Interface review of a minibinder against a Fido domain-containing protein

The target was a Fido domain-containing protein, or possibly a single domain of it. Its site was a mostly helical surface, where a stretch of aliphatic and aromatic side chains lay alongside polar and charged ones, with loops contributing a few more residues.

Target sequence: MSIHYLSGEEVLTVGSRACGFEVTVGERPQFEANVARPAASAFGEDAFPDLWTKGAALLHAFATTQTLVDGNKRTAWAAAWTFLIINAAAPMFPASELDGDYAEQLVLQIAAGELSVEQIAVRLRDMAPQG

Starting minibinder, 94 residues: MEVRLKYDDGYFTIELEIDDDDDDDATYYLSLVYDEKDKKLYVDFNGDEMELDPEEFEEWIEEELEEAKKSGSEALAKLFSIVLNLYYFLFLPV

All structures and binding outcomes described here were computed, not measured. Each round edited the working design, meaning the best design up to that point.

Round 1. Carrying K78N, the binder was predicted to match the starting design, which stayed in place. Lys78, in the binder's second helix, had only grazed target Ala88, and asparagine made no lasting contact, so there was probably little to lose.

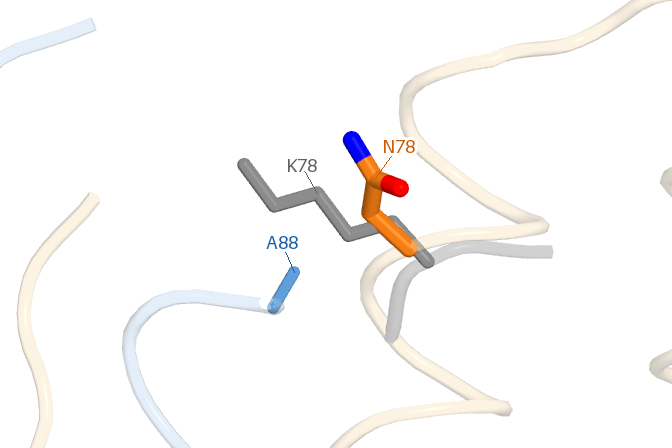
K78N beside target Ala88, with the old side chain in gray, the new one in orange and the target in blue. Dashes in these pictures mark polar contacts in a single prediction; some don't hold up in repeat predictions, and the text doesn't count them.

Round 2. The R4H and F89Q variant was modelled as a weaker binder than the working design and was dropped. Binder Phe89, in the second helix, had nestled among target Trp77, Ala78, Trp81, Ile85 and Leu98, while glutamine kept only Trp81 and Ile85. Position 4, in the binder's first strand, brushed target Glu10 either way. A polar amide in a hydrophobic pocket was the likelier cause, though the edits were not separated.

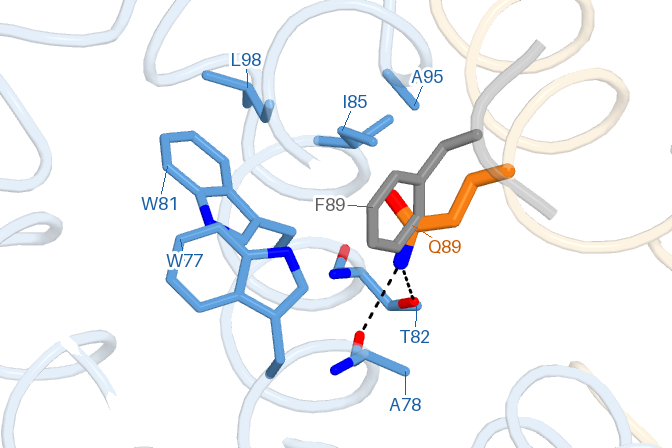
F89Q among target Trp77, Ala78, Trp81, Ile85 and Leu98.

Round 3. The computed verdict on D38E was unchanged binding, and the edit was not kept. Neither acid at this binder loop position held a contact with the target.

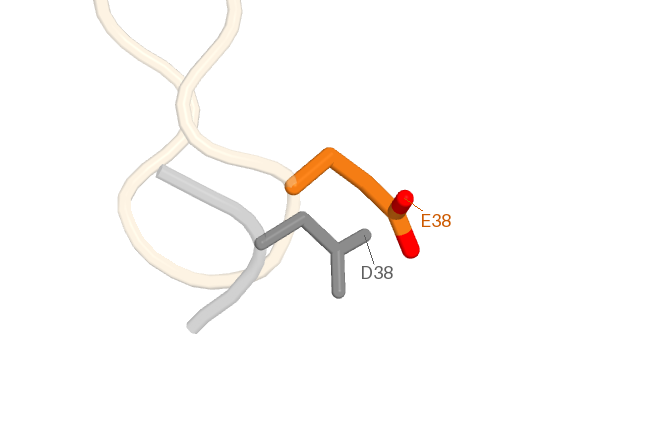
D38E, with no target residue near enough to draw.

Round 4. With M1I and F91Y, binding was expected to decrease, so both were set aside. The binder's N-terminal Met1 had rested on target Ile86, which the shorter isoleucine scarcely reached. Binder position 91, in the second helix, kept its backbone hydrogen bond to target Arg17. Either the looser packing or the added hydroxyl could have been responsible.

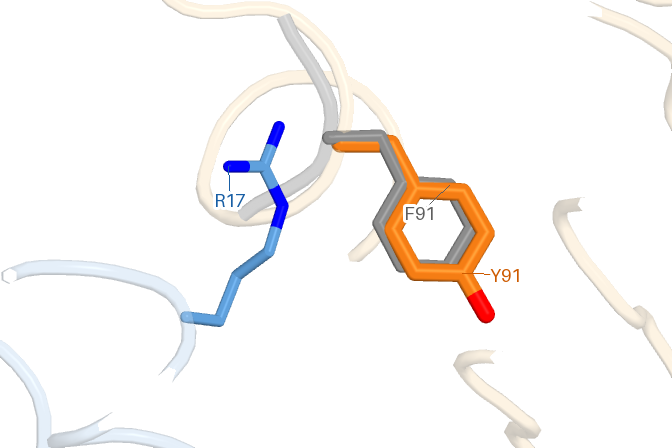
F91Y beside target Arg17.

Round 5. Carrying S81T and N85D in its second helix, the binder was predicted to equal the working design, and neither edit was adopted. Binder position 81 remained at the fringe of target Pro91. Binder Asn85 had lain against target Ile85 and Phe93, and aspartate kept only Phe93, a loss that seemed tolerable.

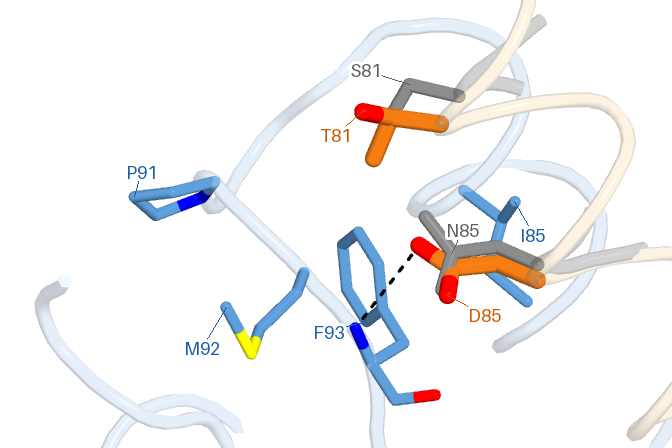
N85D and S81T near target Ile85, Pro91, Met92 and Phe93.

Round 6. The M1G and F89M variant came out as the weaker binder in the predictions and was discarded. Glycine gave up the contact with target Ile86. Binder Met89 reached target Ala78, Trp81 and Ile85 but not Trp77 or Leu98, and binder Phe12 came away from target Arg17. A flexible chain may have filled the pocket less well than a ring, although M1G could have shared the blame.

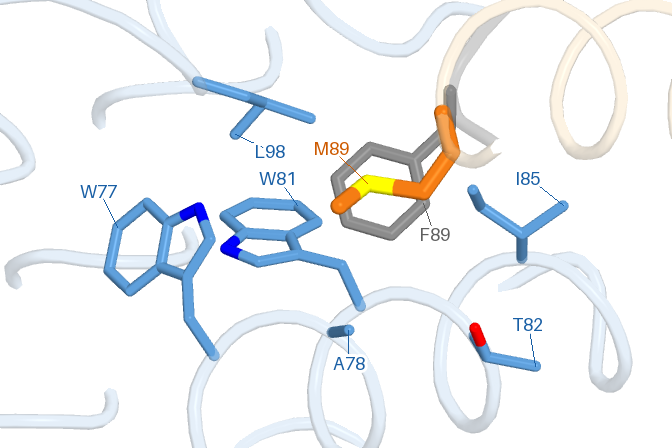
F89M among target Trp77, Ala78, Trp81, Ile85 and Leu98.

Round 7. The predicted verdict on Y88E was improved binding, and the edit entered the working design. Tyr88, in the binder's second helix, had skimmed target Ala95, while glutamate found no stable partner. Elsewhere, binder Leu5 gained a backbone hydrogen bond to target Glu10, and binder Phe91 lost its own to target Arg17. These contacts did not clearly explain the gain.

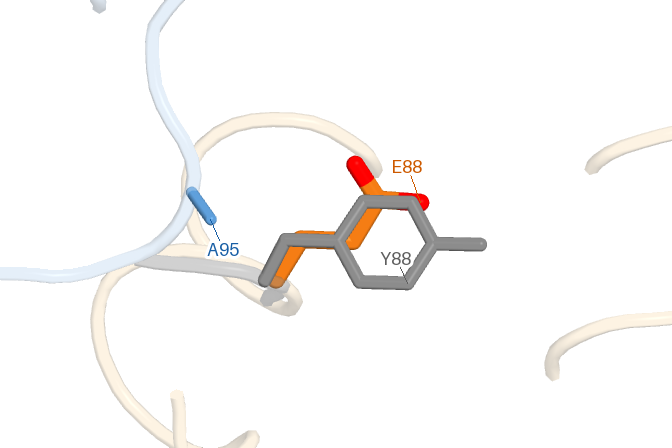
Y88E beside target Ala95.

Round 8. With F91I, binding was expected to stay level, and the working design stood. The phenylalanine had leaned on target Arg17, whereas isoleucine made a backbone hydrogen bond to it. Binder Tyr7 picked up target Ser16 and Arg17, and binder Asn85 met target Ile85. These gains may have been offset, since binder Leu5 lost its bond to target Glu10 and binder Phe12 left target Thr13.

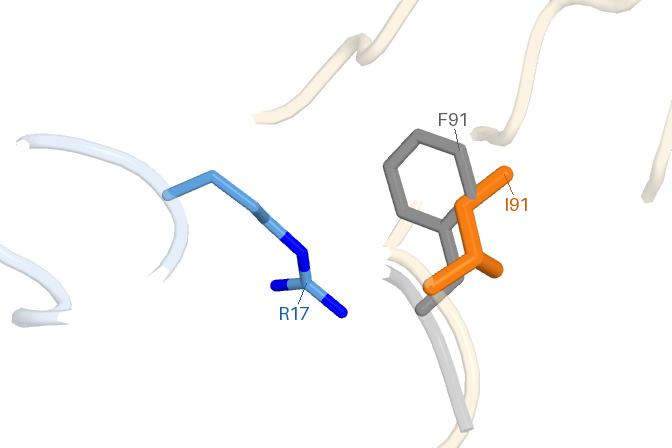
F91I beside target Arg17.

Round 9. Carrying L5R and F91D, the binder was predicted to interact far more weakly, and the pair was rejected. Leu5, in the binder's first strand, had contacted target Glu10 and Ile86, with a backbone hydrogen bond to the former, and binder Phe91 had lain against target Arg17. The variant could not be placed reliably on the target. Putting charges at two hydrophobic contacts plausibly disrupted the interface, but each edit's share was unknown.

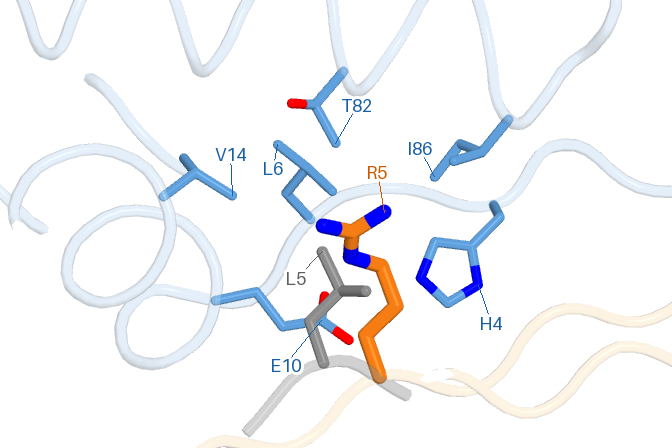
L5R near target His4, Leu6, Glu10, Val14, Thr82 and Ile86.

Round 10. The K6Y and Y87F variant was modelled as the stronger binder and became the working design. In the binder's first strand, Lys6 had hardly reached target Thr13, whereas Tyr6 settled against target Glu9. Position 87, in the binder's second helix, had no persistent contact before or after. The new ring packing may have helped, though an indirect effect of Y87F remained possible.

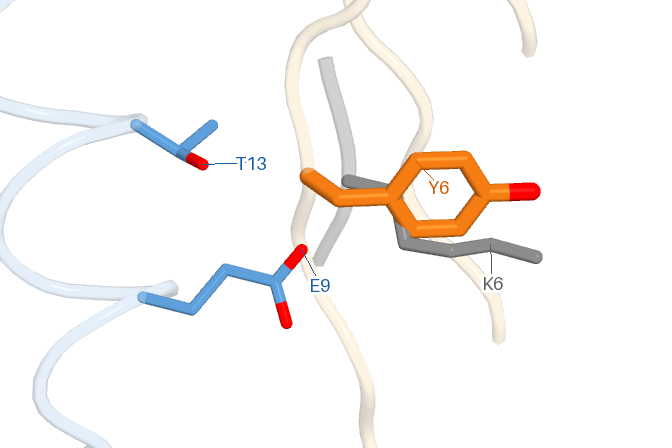
K6Y near target Glu9 and Thr13.

Round 11. The computed verdict on E88A with F89I was greatly reduced binding, and neither was kept. Binder position 88 grazed target Ala95 in both forms. Binder Ile89 retained target Trp81, Ile85 and Leu98 but lost Ala78, while binder Tyr34 gained target Arg17. A branched side chain may have fitted the pocket poorly, but the pair also removed the glutamate favored in round 7.

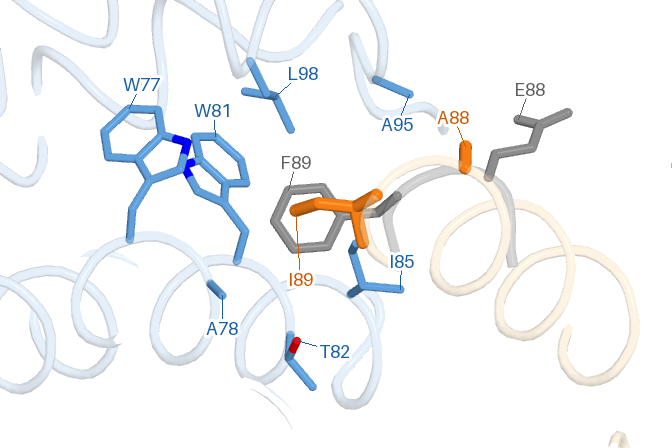
F89I and E88A near target Trp77, Ala78, Trp81, Ile85, Ala95 and Leu98.

Round 12. With L86F and L90F in the second helix, binding was expected to decrease, so both leucines stayed. Binder Leu86 had fitted against target Thr82, Ile85 and Ile86, while phenylalanine merely brushed the first two. Binder Phe90 kept the leucine's contact with target Val14 and backbone bond to Arg17, and added packing against Arg17 and Ala78. Binder Tyr7 and Glu36 also gained contacts, but binder Phe89 lost target Ala78 and Leu98, and binder Leu5 lost its bond to target Glu10. The larger rings seemed to crowd the interface.

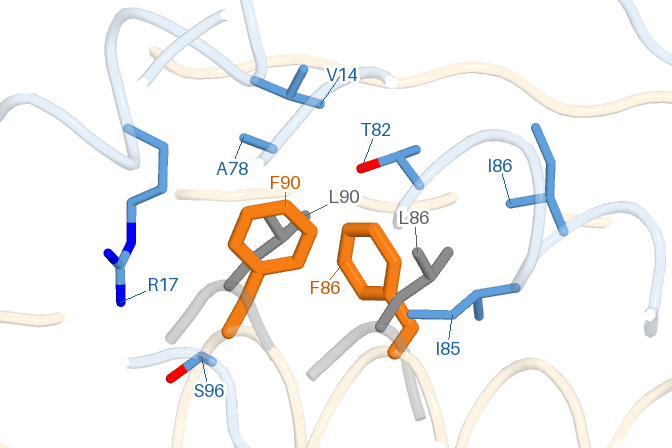
L90F and L86F near target Val14, Arg17, Ala78, Thr82, Ile85 and Ile86.

Round 13. Carrying F91V, the binder formed a weaker predicted interaction, and the edit was dropped. Ring packing against target Arg17 gave way to a backbone hydrogen bond. Binder Tyr34 reached the same arginine, while binder Leu5 lost its packing against target Glu10. Isoleucine had made the same exchange at the arginine without penalty, so valine was perhaps too small.

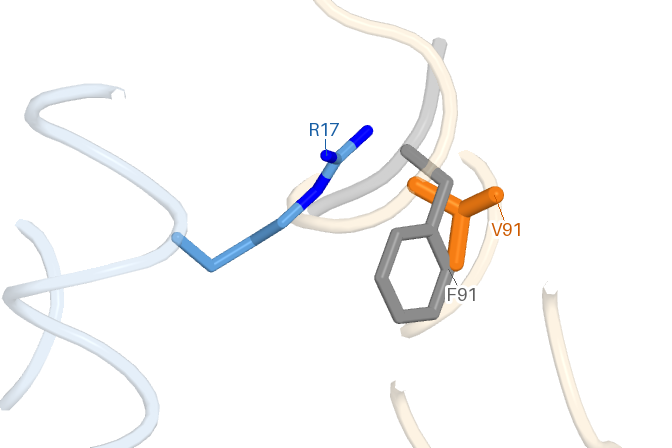
F91V beside target Arg17.

Round 14. The Y7L and L90Q variant was modelled as a much weaker binder and was rejected. Tyr7, in the binder's first strand, had held target Thr13 through packing and a backbone hydrogen bond, and leucine left only a glancing contact. Binder Gln90 kept the backbone bond to target Arg17 but traded packing against Val14 for a hydrogen bond to Thr82. Binder Val3 gained a backbone bond to target His4, while binder Leu5 and Leu86 lost some packing. The new hydrogen bonds apparently did not repay the combined losses.

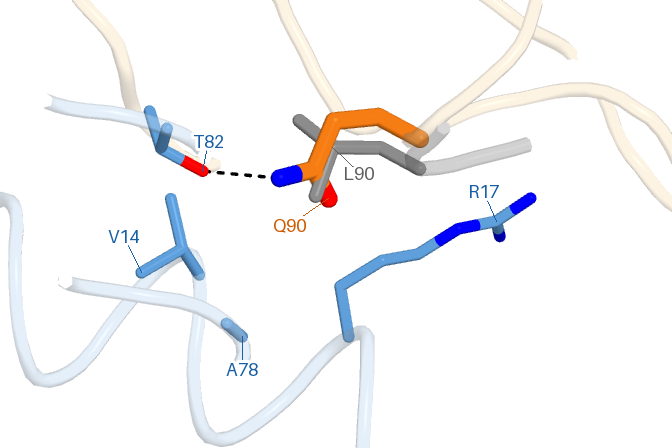
L90Q near target Val14, Arg17, Ala78 and Thr82.

Round 15. The predicted verdict on E36D with F91I was improved binding, and both were carried forward. Asp36, in a binder loop, preserved the salt bridge to target Arg17, and binder Ile91 replaced ring packing with a backbone bond to that arginine. Binder Leu5, Tyr34 and Phe89 gained target Thr82, Arg17 and Trp77, respectively. F91I alone had been neutral on an earlier design, so the shorter acid, or the combination, may have seated the binder better.

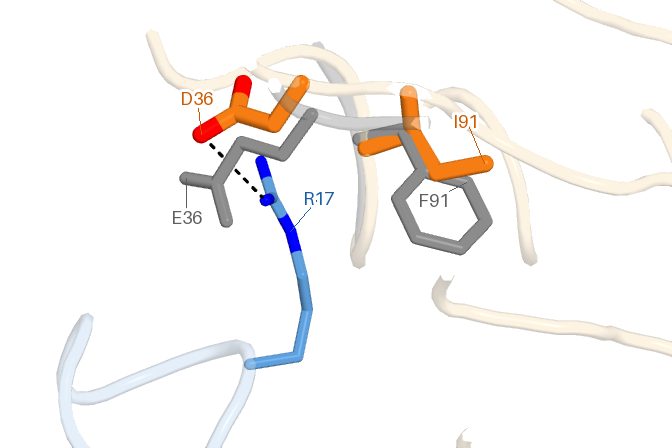
F91I and E36D around target Arg17.

Round 16. With Y7F, binding was expected to stay level, and tyrosine was retained. The ring still lay on target Thr13 and also reached Ser16 and Arg17, while binder Leu5 lost target Thr82. The hydroxyl appeared dispensable.

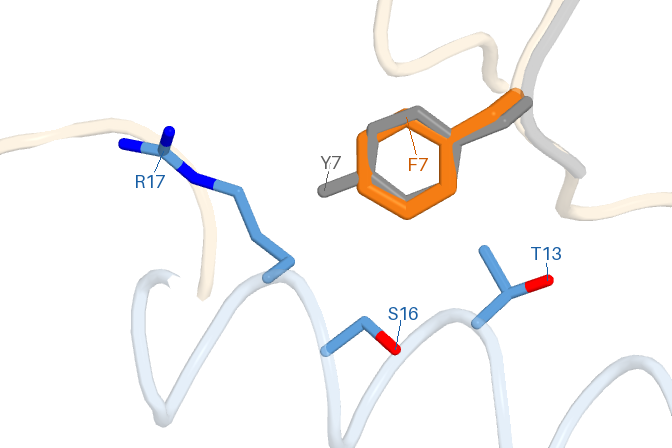
Y7F near target Thr13, Ser16 and Arg17.

Round 17. Carrying E51V, the binder matched the working design in predicted binding, and the edit was not taken up. Neither side chain at this position in the binder's fifth strand engaged the target.

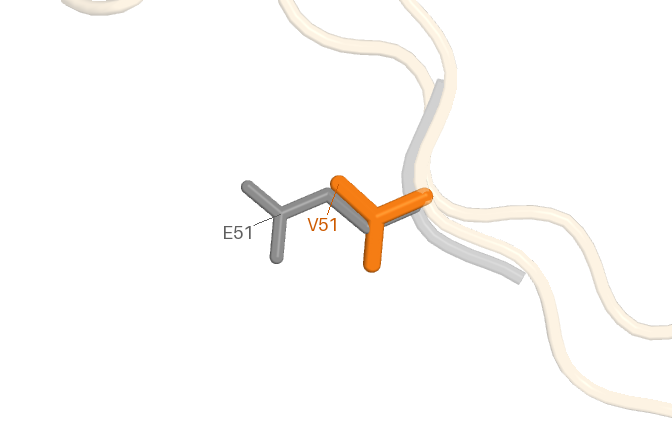
E51V, with no target residue near enough to draw.

Round 18. The L86R variant was predicted to be by far the weaker binder and was discarded. Binder Leu86 had sat against target Ile85 and Ile86, and with arginine no dependable arrangement of the complex emerged. That hydrophobic surface probably could not accommodate a long, charged side chain.

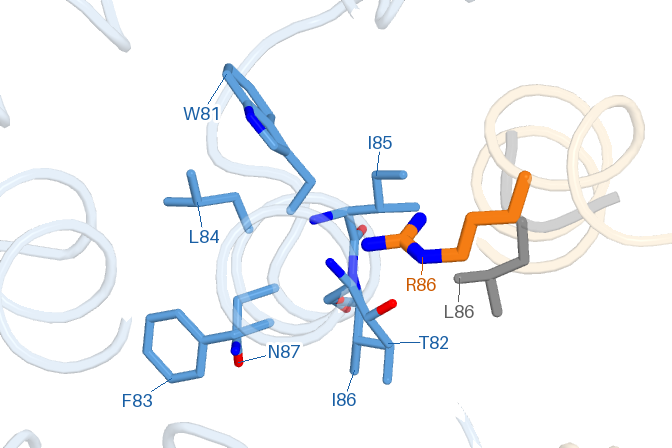
L86R laid onto the earlier design's pose, near target Trp81, Thr82, Ile85 and Ile86.

The best design overall came from round 15 and carried K6Y, E36D, Y87F, Y88E and F91I. It was predicted to bind far better than the starting design, with a confidently modelled interface.

Final sequence: MEVRLYYDDGYFTIELEIDDDDDDDATYYLSLVYDDKDKKLYVDFNGDEMELDPEEFEEWIEEELEEAKKSGSEALAKLFSIVLNLFEFLILPV

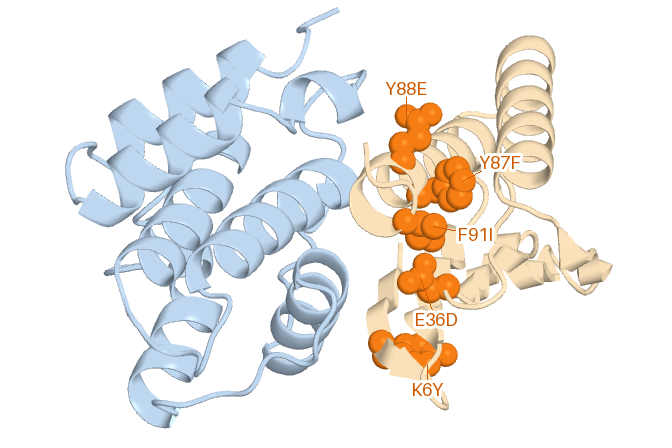
The final complex, with the target in pale blue, the binder in pale orange and the side chains changed from the start as orange spheres.

The predictions favored a closely fitted hydrophobic face on the binder's second helix: Phe89 in the pocket around target Trp77, Trp81 and Leu98, Leu86 against target Ile85 and Ile86, and Leu90 against target Val14. Every variant that altered this face fared worse, although only L86R was tested alone. Along the binder's first strand, they favored Leu5 beside target Glu10, tyrosine at position 6 (adopted together with Y87F) and an aromatic ring at position 7 over target Thr13.

Around target Arg17, the preferred binder combination was Asp36 for the salt bridge and Ile91, with backbone hydrogen bonds from positions 90 and 91. Binder Glu88 was also favored, for reasons the contacts left open. On this evidence, much of it from paired edits, the binder changes to avoid were charged or polar side chains at the hydrophobic contacts, larger rings at 86 and 90, loss of the ring at 89, valine at 91 and a shorter side chain in place of Met1.